A site that mixes exposed hydrocarbon with charged groups poses a double problem: a binder must cover the nonpolar surface while compensating any polar group it strips of water. The target here, a nuclear transport factor 2 family protein from Actinomycetota, presented such a mixture, with leucines lying close to acidic side chains and an arginine.

Target sequence: MQLTDGDRIRGLLGTYCRLIDAGDFAGVGALMADAVLRAEDGTPLATGAAEVERLYAGLVRLHEDGTPGTQHVVANTAFAEPAADGSVVATSAYLVFQAVAAVPLQPIVTGTYVDTFAPDHGGIGWHFAERRFGVGRSGVLDHHLTIEL

Starting minibinder, 74 residues: MDLKEFIEKVMSVPWESEEPRAFFVKGMEENPDDDKAYAAYAVAAMIFAKAVRNGWTREEFRRALERKLPEILN

Computed backbone of the complex, before any changes:
Amino acid sequence: MQLTDGDRIRGLLGTYCRLIDAGDFAGVGALMADAVLRAEDGTPLATGAAEVERLYAGLVRLHEDGTPGTQHVVANTAFAEPAADGSVVATSAYLVFQAVAAVPLQPIVTGTYVDTFAPDHGGIGWHFAERRFGVGRSGVLDHHLTIEL
Amino acid sequence: MDLKEFIEKVMSVPWESEEPRAFFVKGMEENPDDDKAYAAYAVAAMIFAKAVRNGWTREEFRRALERKLPEILN
Repeated sequence: MQLTDGDRIRGLLGTYCRLIDAGDFAGVGALMADAVLRAEDGTPLATGAAEVERLYAGLVRLHEDGTPGTQHVVANTAFAEPAADGSVVATSAYLVFQAVAAVPLQPIVTGTYVDTFAPDHGGIGWHFAERRFGVGRSGVLDHHLTIEL
Repeated sequence: MDLKEFIEKVMSVPWESEEPRAFFVKGMEENPDDDKAYAAYAVAAMIFAKAVRNGWTREEFRRALERKLPEILN
């Protein structure tokens, strides 16, 4: 079996979902080591592996099994035409579901990722270069996010 | 600093310039070892971006912080 570029990029989106749902924030940082994560207006939120790991570790609550109790689903991915530098923008919907001890399975948030992927040097692979978050609708986030001041 | 104090600090920034975005970026940069503070500034930046896109007033932005931050910070 041979993978297309689209298959490889969707694989990165799937890898993100598996890592975040495992609570593997260092893995998310490594996956996005060459990326900048931005708010929808372009404000930088995290650049590179260490800051990406820190962002997720600060936001995401881990439960007794060491995971967030979530399942991220990235879907409806649409690819723009490649830019002159070979990069590709992919726009996806995301949905997050959660089940934890006291709370049955429910949707907790939806939104949009606008991701830019760049080709790997000297290979057929791809890597995240940018993720731009669109905040959509929220349900009960109390059991997912940990931010306290 | 508690949630109320954080919101008041955010609301003290002049609204009509690049100052809110710079304030959020500076907050993240100054808190590299405090995951919770880092994330609070990042979330405020995300809410502000939405506020600007939707044309919200300062009071609508404040209400969004009060509503969304407790949902996120718990």

Each mutant was built on the best design so far and compared with it. All structures and effects came from computation, and none was measured experimentally.

## Positions 36 and 49

For Lys36 to Leu with Ala49 to Thr, the predicted binding verdict was strongly unfavorable. Lys36 had grazed target Glu148, and Ala49 had rested against target Asp41, both from the third helix. The mutant could not be placed reliably. Branched threonine may have crowded the Asp41 loop, but neither substitution was tested alone.

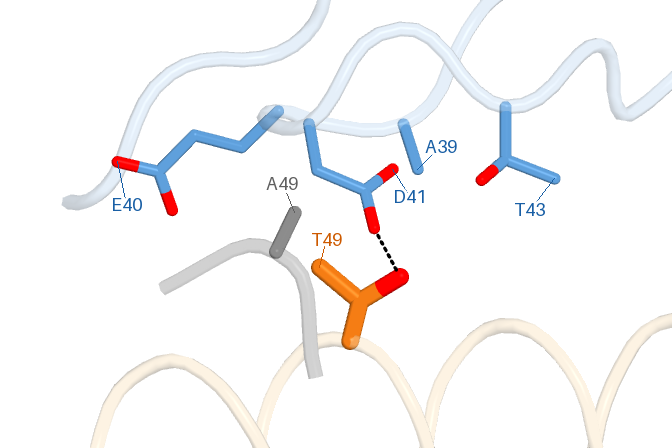
Ala49 to Thr beside target Glu40 and Asp41, with the old side chain gray, the new one orange and target residues blue. These views use one predicted model apiece and draw its polar contacts as dashes; the text follows the consensus of the predictions, so the two can differ.

## Position 2

With Asp2 to Asn in place, predicted binding stayed about level. Neither the acid nor the amide made a lasting target contact from this N-terminal position, and Asp2 was retained.

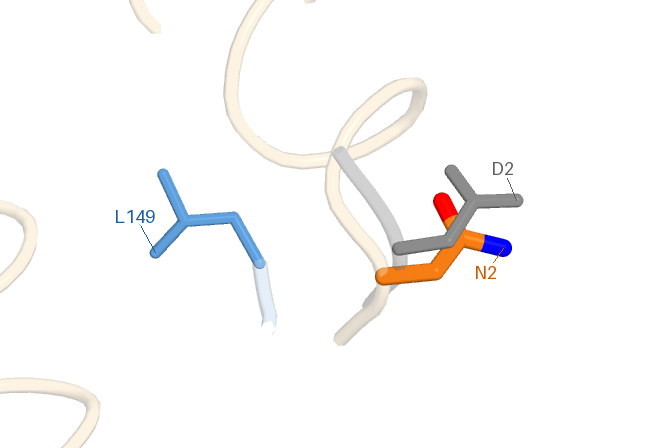
Asp2 to Asn, with target Leu149.

## Positions 32 and 43

Judged against the starting design, Pro32 to Arg with Val43 to Leu conferred essentially no change in predicted binding. Arg32 kept the binder loop's backbone hydrogen bond to target Arg54 and added a salt bridge to target Glu51. However, binder Tyr38 lost its hydrogen bond to that glutamate, and Leu43 lacked valine's contact with target Ile147. Gains and losses may have cancelled, and neither substitution was kept.

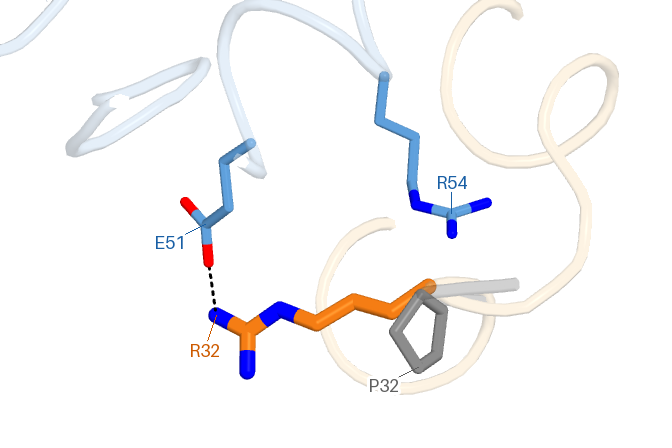
Pro32 to Arg, with target Glu51 and Arg54.

## Position 49

For Ala49 to His, the computed verdict on binding was strongly unfavorable. Alanine's methyl group had lain against target Asp41, whereas histidine yielded no credible complex. As with the earlier threonine, lack of room was a plausible cause.

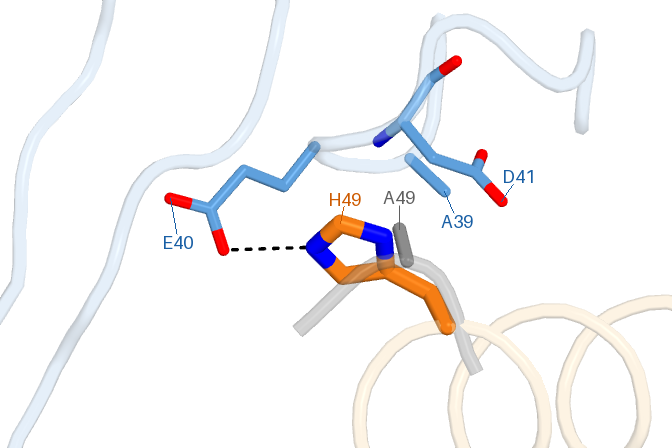
Ala49 to His, with target Ala39, Glu40 and Asp41.

## Position 31

With Asn31 to Tyr in place, modelled binding fell. Both side chains only brushed target Arg54 from the end of the second helix, so the contacts did not explain the loss.

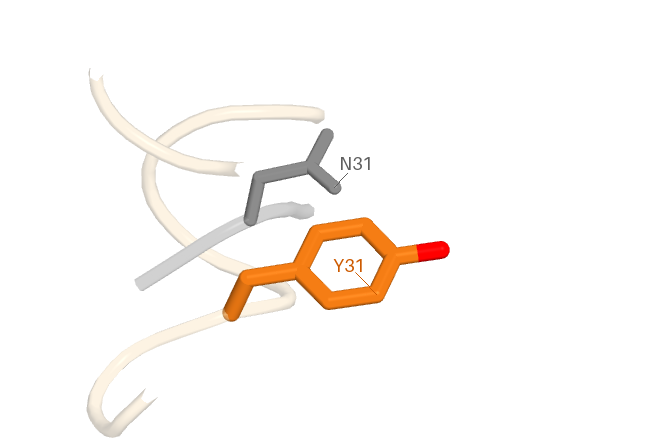
Asn31 to Tyr, with no target residue near enough to draw.

## Positions 1 and 32

Relative to the starting design, Met1 to Tyr with Pro32 to Gln conferred improved predicted binding, and both were carried forward. Position 1 had no stable target contact before or after. Gln32 preserved the backbone hydrogen bond to target Arg54, while its side chain lay against target Glu51 and Arg54 and hydrogen-bonded to both. An amide, being both donor and acceptor, suits such oppositely charged neighbors, although its contribution was not isolated.

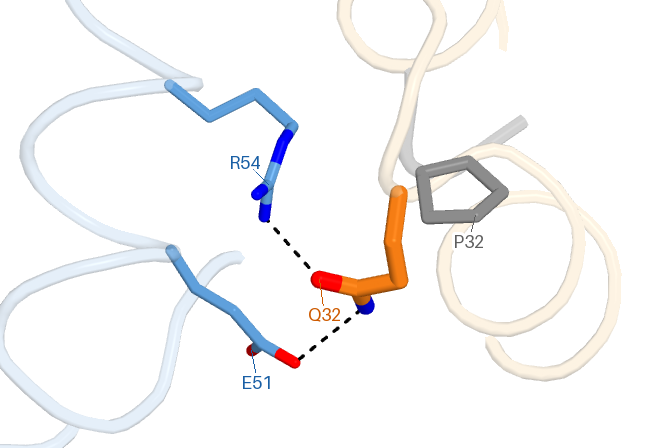
Pro32 to Gln, with target Glu51 and Arg54.

## Position 28

The predicted binding verdict on Met28 to Arg was strongly unfavorable. Methionine, in the second helix, had covered target Leu45, and with arginine no dependable binding mode emerged. A charged group was probably a poor partner for this nonpolar patch.

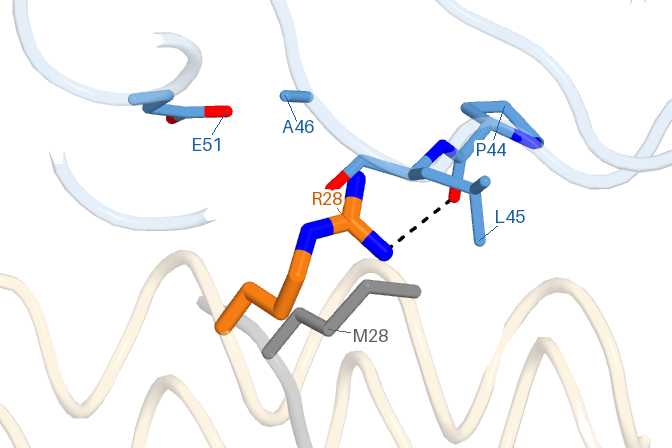
Met28 to Arg, with target Pro44, Leu45 and Glu51.

## Positions 42, 45 and 46

With Ala42 to Ile, Ala45 to Tyr and Met46 to Ile in place, predicted binding fell sharply. All three original residues faced target Leu45 from the third helix, the alanines touching it lightly and the methionine packing against it. The mutant's placement was uncertain. Added bulk and branching may together have prevented the helix from seating.

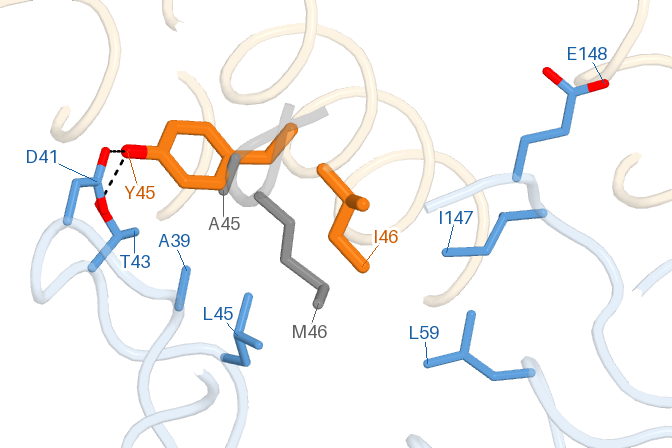
Met46 to Ile and Ala45 to Tyr, with target residues including Ala39, Thr43 and Leu45.

## Positions 39 and 72

Against the best design so far, Ala39 to Tyr with Ile72 to Leu conferred greatly diminished predicted binding. Binder Ala39 had sat against target Gly58 and Leu59, and Ile72, in the C-terminal loop, against target Ile147. No reliable complex was obtained. Alanine opposite glycine lets helices approach closely, so tyrosine was the likelier, though unproven, cause.

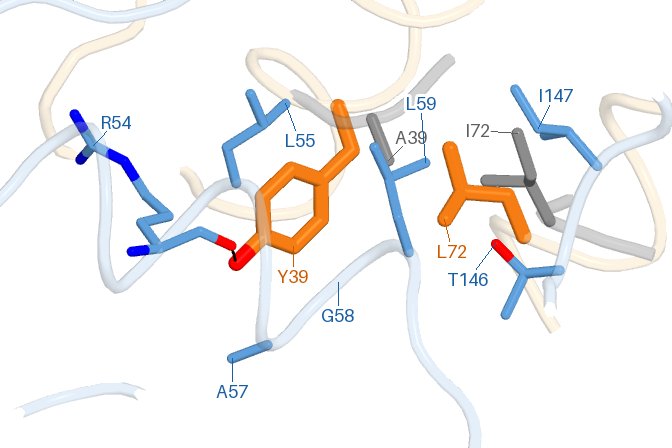
Ala39 to Tyr and Ile72 to Leu, with target residues including Gly58, Leu59 and Ile147.

## Positions 28, 48 and 68

For Met28 to Phe, Phe48 to Tyr and Lys68 to Arg, the computed binding verdict was unfavorable. Phe28 still covered target Leu45 and also reached Pro44, while Tyr48 newly skimmed target Asp41. Arg68, however, gave up lysine's packing and hydrogen bonds to the backbone of target Glu148 and Leu149, and binder Arg21 lost its salt bridge to target Asp41. These losses may have outweighed the added packing.

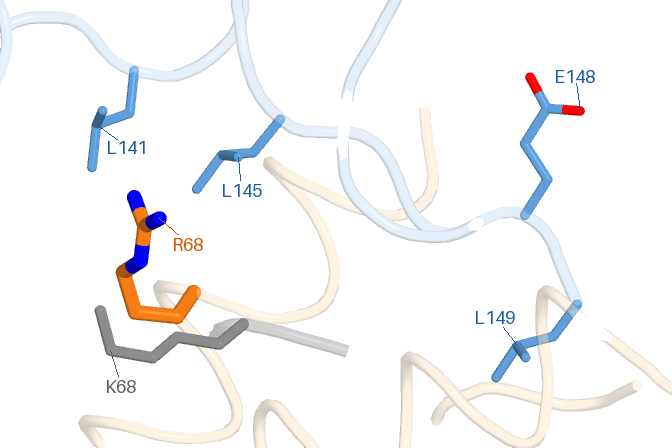
Lys68 to Arg, with target residues including Glu148 and Leu149.

## Positions 1, 3 and 21

With Tyr1 to Met, Leu3 to Val and Arg21 to Gln in place, predicted binding rose, and all three were adopted. Positions 1 and 3 made no persistent target contact in either design. In the second helix, Gln21 replaced the salt bridge to target Asp41 with a hydrogen bond and leaned on target Thr43, while binder Lys68 gained contact with target Ile147. A neutral amide may have cost less to desolvate, but the gain could not be assigned to one substitution.

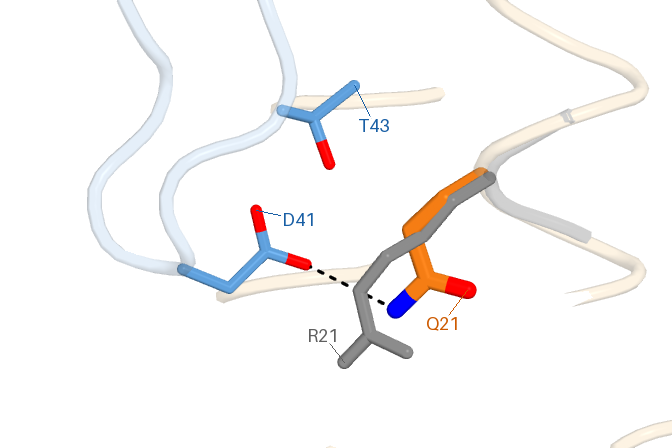
Arg21 to Gln, with target Asp41 and Thr43.

## Position 28 in the Gln21 background

Compared with the updated design, Met28 to Arg conferred much weaker predicted binding. Replacing the methionine that covered target Leu45 again left no trustworthy complex, consistent with a preference for nonpolar contact there.

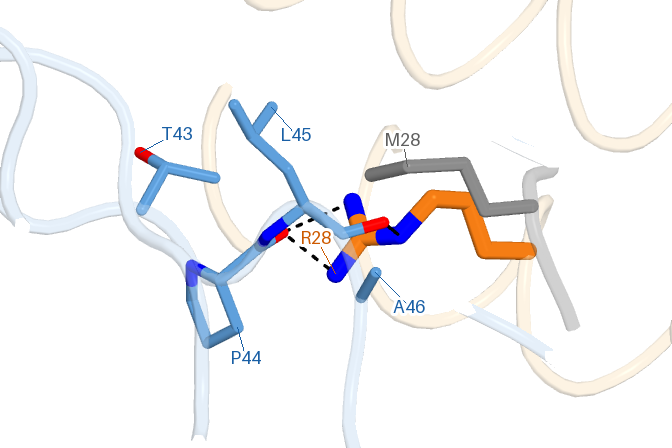
Met28 to Arg, with target Thr43 through Ala46.

## Positions 21, 39 and 53

The modelled verdict on Gln21 to Met, Ala39 to Gly and Arg53 to Ala was strongly unfavorable. Gln21 had hydrogen-bonded to target Asp41, binder Ala39 had met target Gly58 and Leu59, and Arg53 had formed a salt bridge with target Glu40. The mutant found no well-defined position. Loss of the polar groups, or glycine's tendency to loosen a helix, could have been responsible.

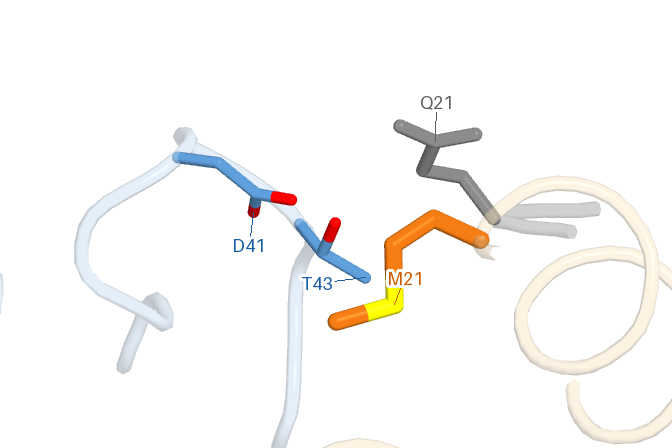
Gln21 to Met, with target Asp41 and Thr43.

## Position 69

With Leu69 to Gln in place, computed binding rose, and this mutant became the best design so far. Neither loop residue engaged the target steadily, but the binder shifted. Its Phe6, Ala42 and Met46 gained packing against target Leu149, Leu45 and Ala39, respectively, and its Glu71 no longer lay near the like-charged target Asp142. Binder Gln32 and Lys68 each lost some packing. The benefit appeared to be indirect, perhaps arising from a rearranged loop.

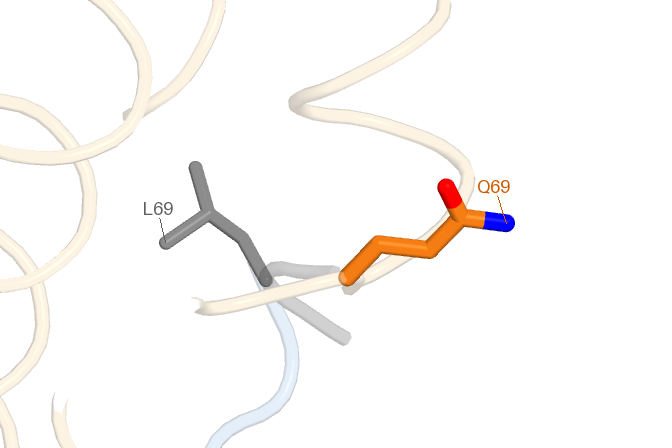
Leu69 to Gln, with the old binder overlaid on the new pose and no target residue close enough to draw.

## Position 42

Judged against that design, Ala42 to Trp conferred greatly diminished predicted binding. Alanine had fitted against target Leu45, and the tryptophan mutant could not be positioned with confidence. An indole ring was probably too large for this central position.

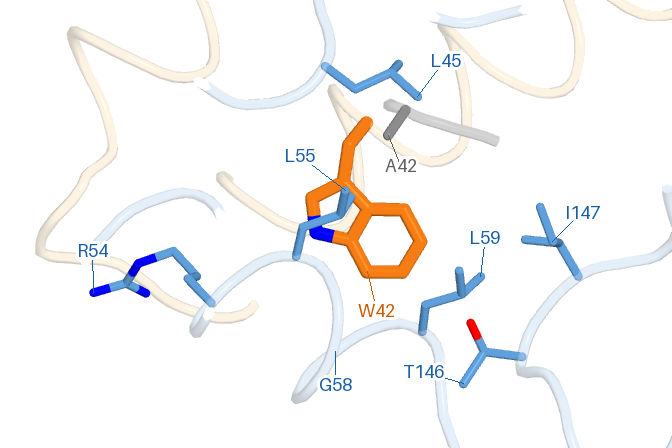
Ala42 to Trp, with target residues including Leu45, Leu55 and Leu59.

## Position 35

For Asp35 to Met, the predicted binding verdict was neutral. Early in the third helix, aspartate's salt bridge and packing with target Arg54 gave way to methionine's contact with target Ala57, and binder Lys50 gained a hydrogen bond to the backbone of target Gly136. The exchange appeared roughly even, and Asp35 stayed.

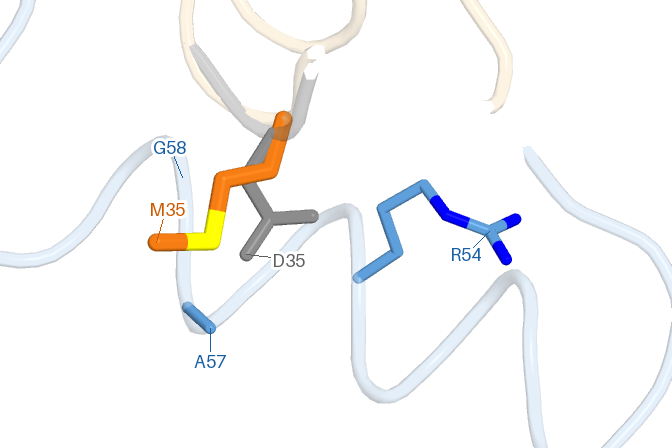
Asp35 to Met, with target Arg54, Ala57 and Gly58.

## Positions 28 and 68

With Met28 to Arg and Lys68 to Arg in place, predicted binding fell steeply. This time Arg28 retained contact with target Leu45, hydrogen-bonded to the target backbone at Pro44 and Leu45, and paired with target Glu51. Arg68 lay against target Glu148 and Leu149, which lysine had only grazed. These added contacts did not explain the loss, although a cost of partly burying charge would fit all three Arg28 mutants.

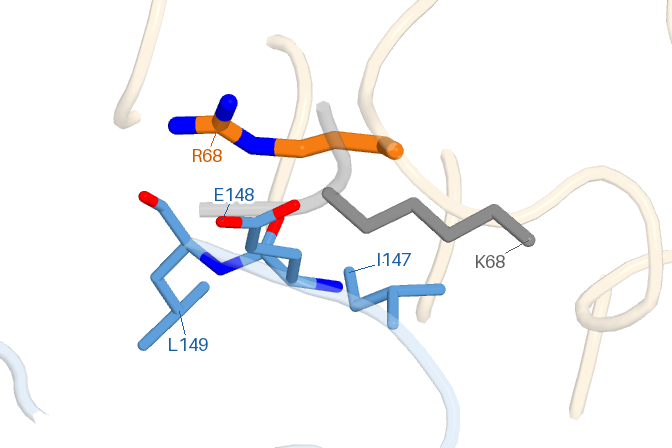
Lys68 to Arg, with target Ile147, Glu148 and Leu149.

## Positions 38 and 43

Relative to the best design so far, Tyr38 to Phe with Val43 to Met conferred diminished predicted binding. Phe38 still lay against target Arg54 and Leu55 but, lacking the hydroxyl, lost hydrogen bonds to target Glu51 and the Leu45 backbone. Met43 touched target Leu59 and Leu149, as valine had. The missing hydroxyl was thus the more plausible cause, though it was not tested separately.

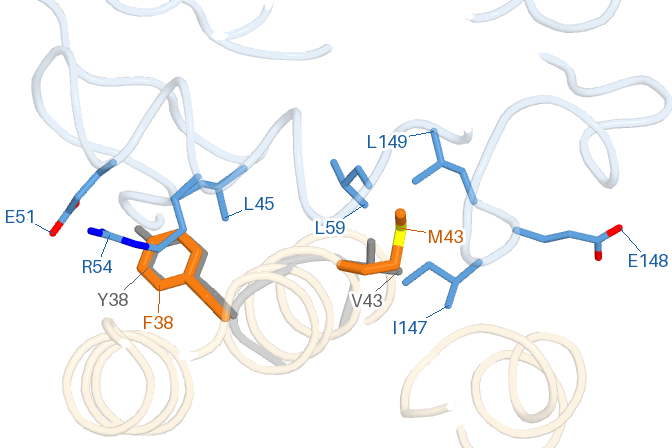
Tyr38 to Phe and Val43 to Met, with target residues including Leu45, Glu51 and Leu59.

## Positions 21, 47 and 68

For Gln21 to Met, Ile47 to Tyr and Lys68 to Ala, the computed binding verdict was strongly unfavorable. Met21 kept glutamine's contact with target Thr43, and positions 47 and 68 merely exchanged glancing contacts for others. The binder moved, however, and its Val25, Ala42 and Met46 lost their packing against target Pro44, Leu45 and Ala39, respectively. This displacement probably mattered, but could not be traced to one substitution.

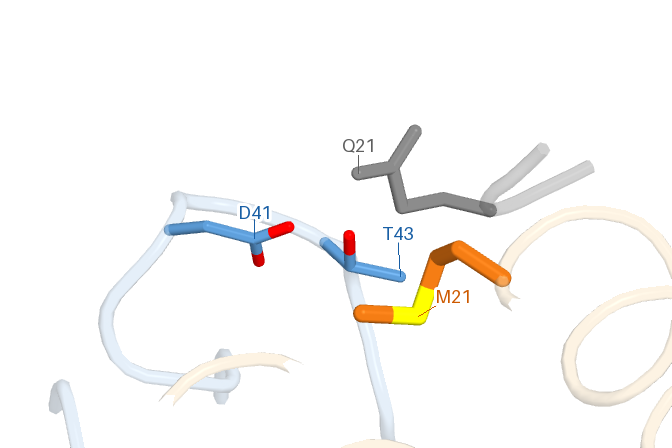
Gln21 to Met, with target Asp41 and Thr43.

## The resulting design

The best design overall was the Leu69 to Gln mutant, which also carried Leu3 to Val, Arg21 to Gln and Pro32 to Gln. Its interface was modelled with confidence, and its predicted binding was far better than that of the starting design.

Final sequence: MDVKEFIEKVMSVPWESEEPQAFFVKGMEENQDDDKAYAAYAVAAMIFAKAVRNGWTREEFRRALERKQPEILN

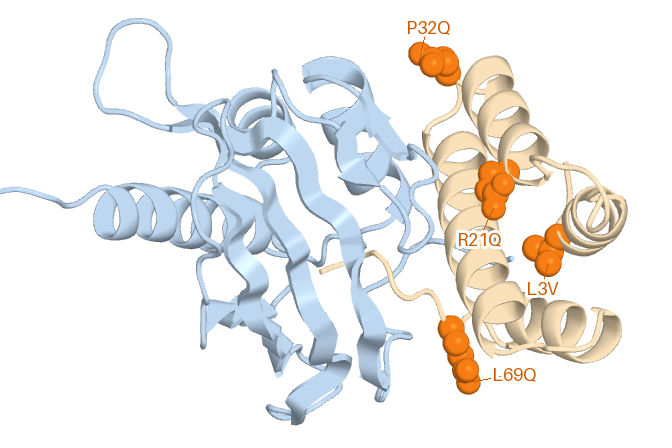
The final complex, with the target pale blue, the binder pale orange and side chains differing from the start as orange spheres.

The predictions favored a nonpolar center, with binder Val25, Met28 and Met46 covering target Pro44, Leu45 and Phe133, and binder Val3, Phe6, Ile7 and Val43 gathered around target Leu149. Polar partners bordered it: binder Tyr38 hydrogen-bonded to target Glu51 and the Leu45 backbone, binder Arg53 paired with target Glu40, and glutamines at binder positions 21 and 32 accompanied improvements. Position 35 accepted either aspartate or methionine, and glutamine at 69 appeared to help indirectly. Along the binder's third helix, the predictions favored alanine at 42 and 49 and, on evidence from combined substitutions only, at 39 and 45. They most consistently disfavored added bulk on that closely fitted face and arginine at position 28.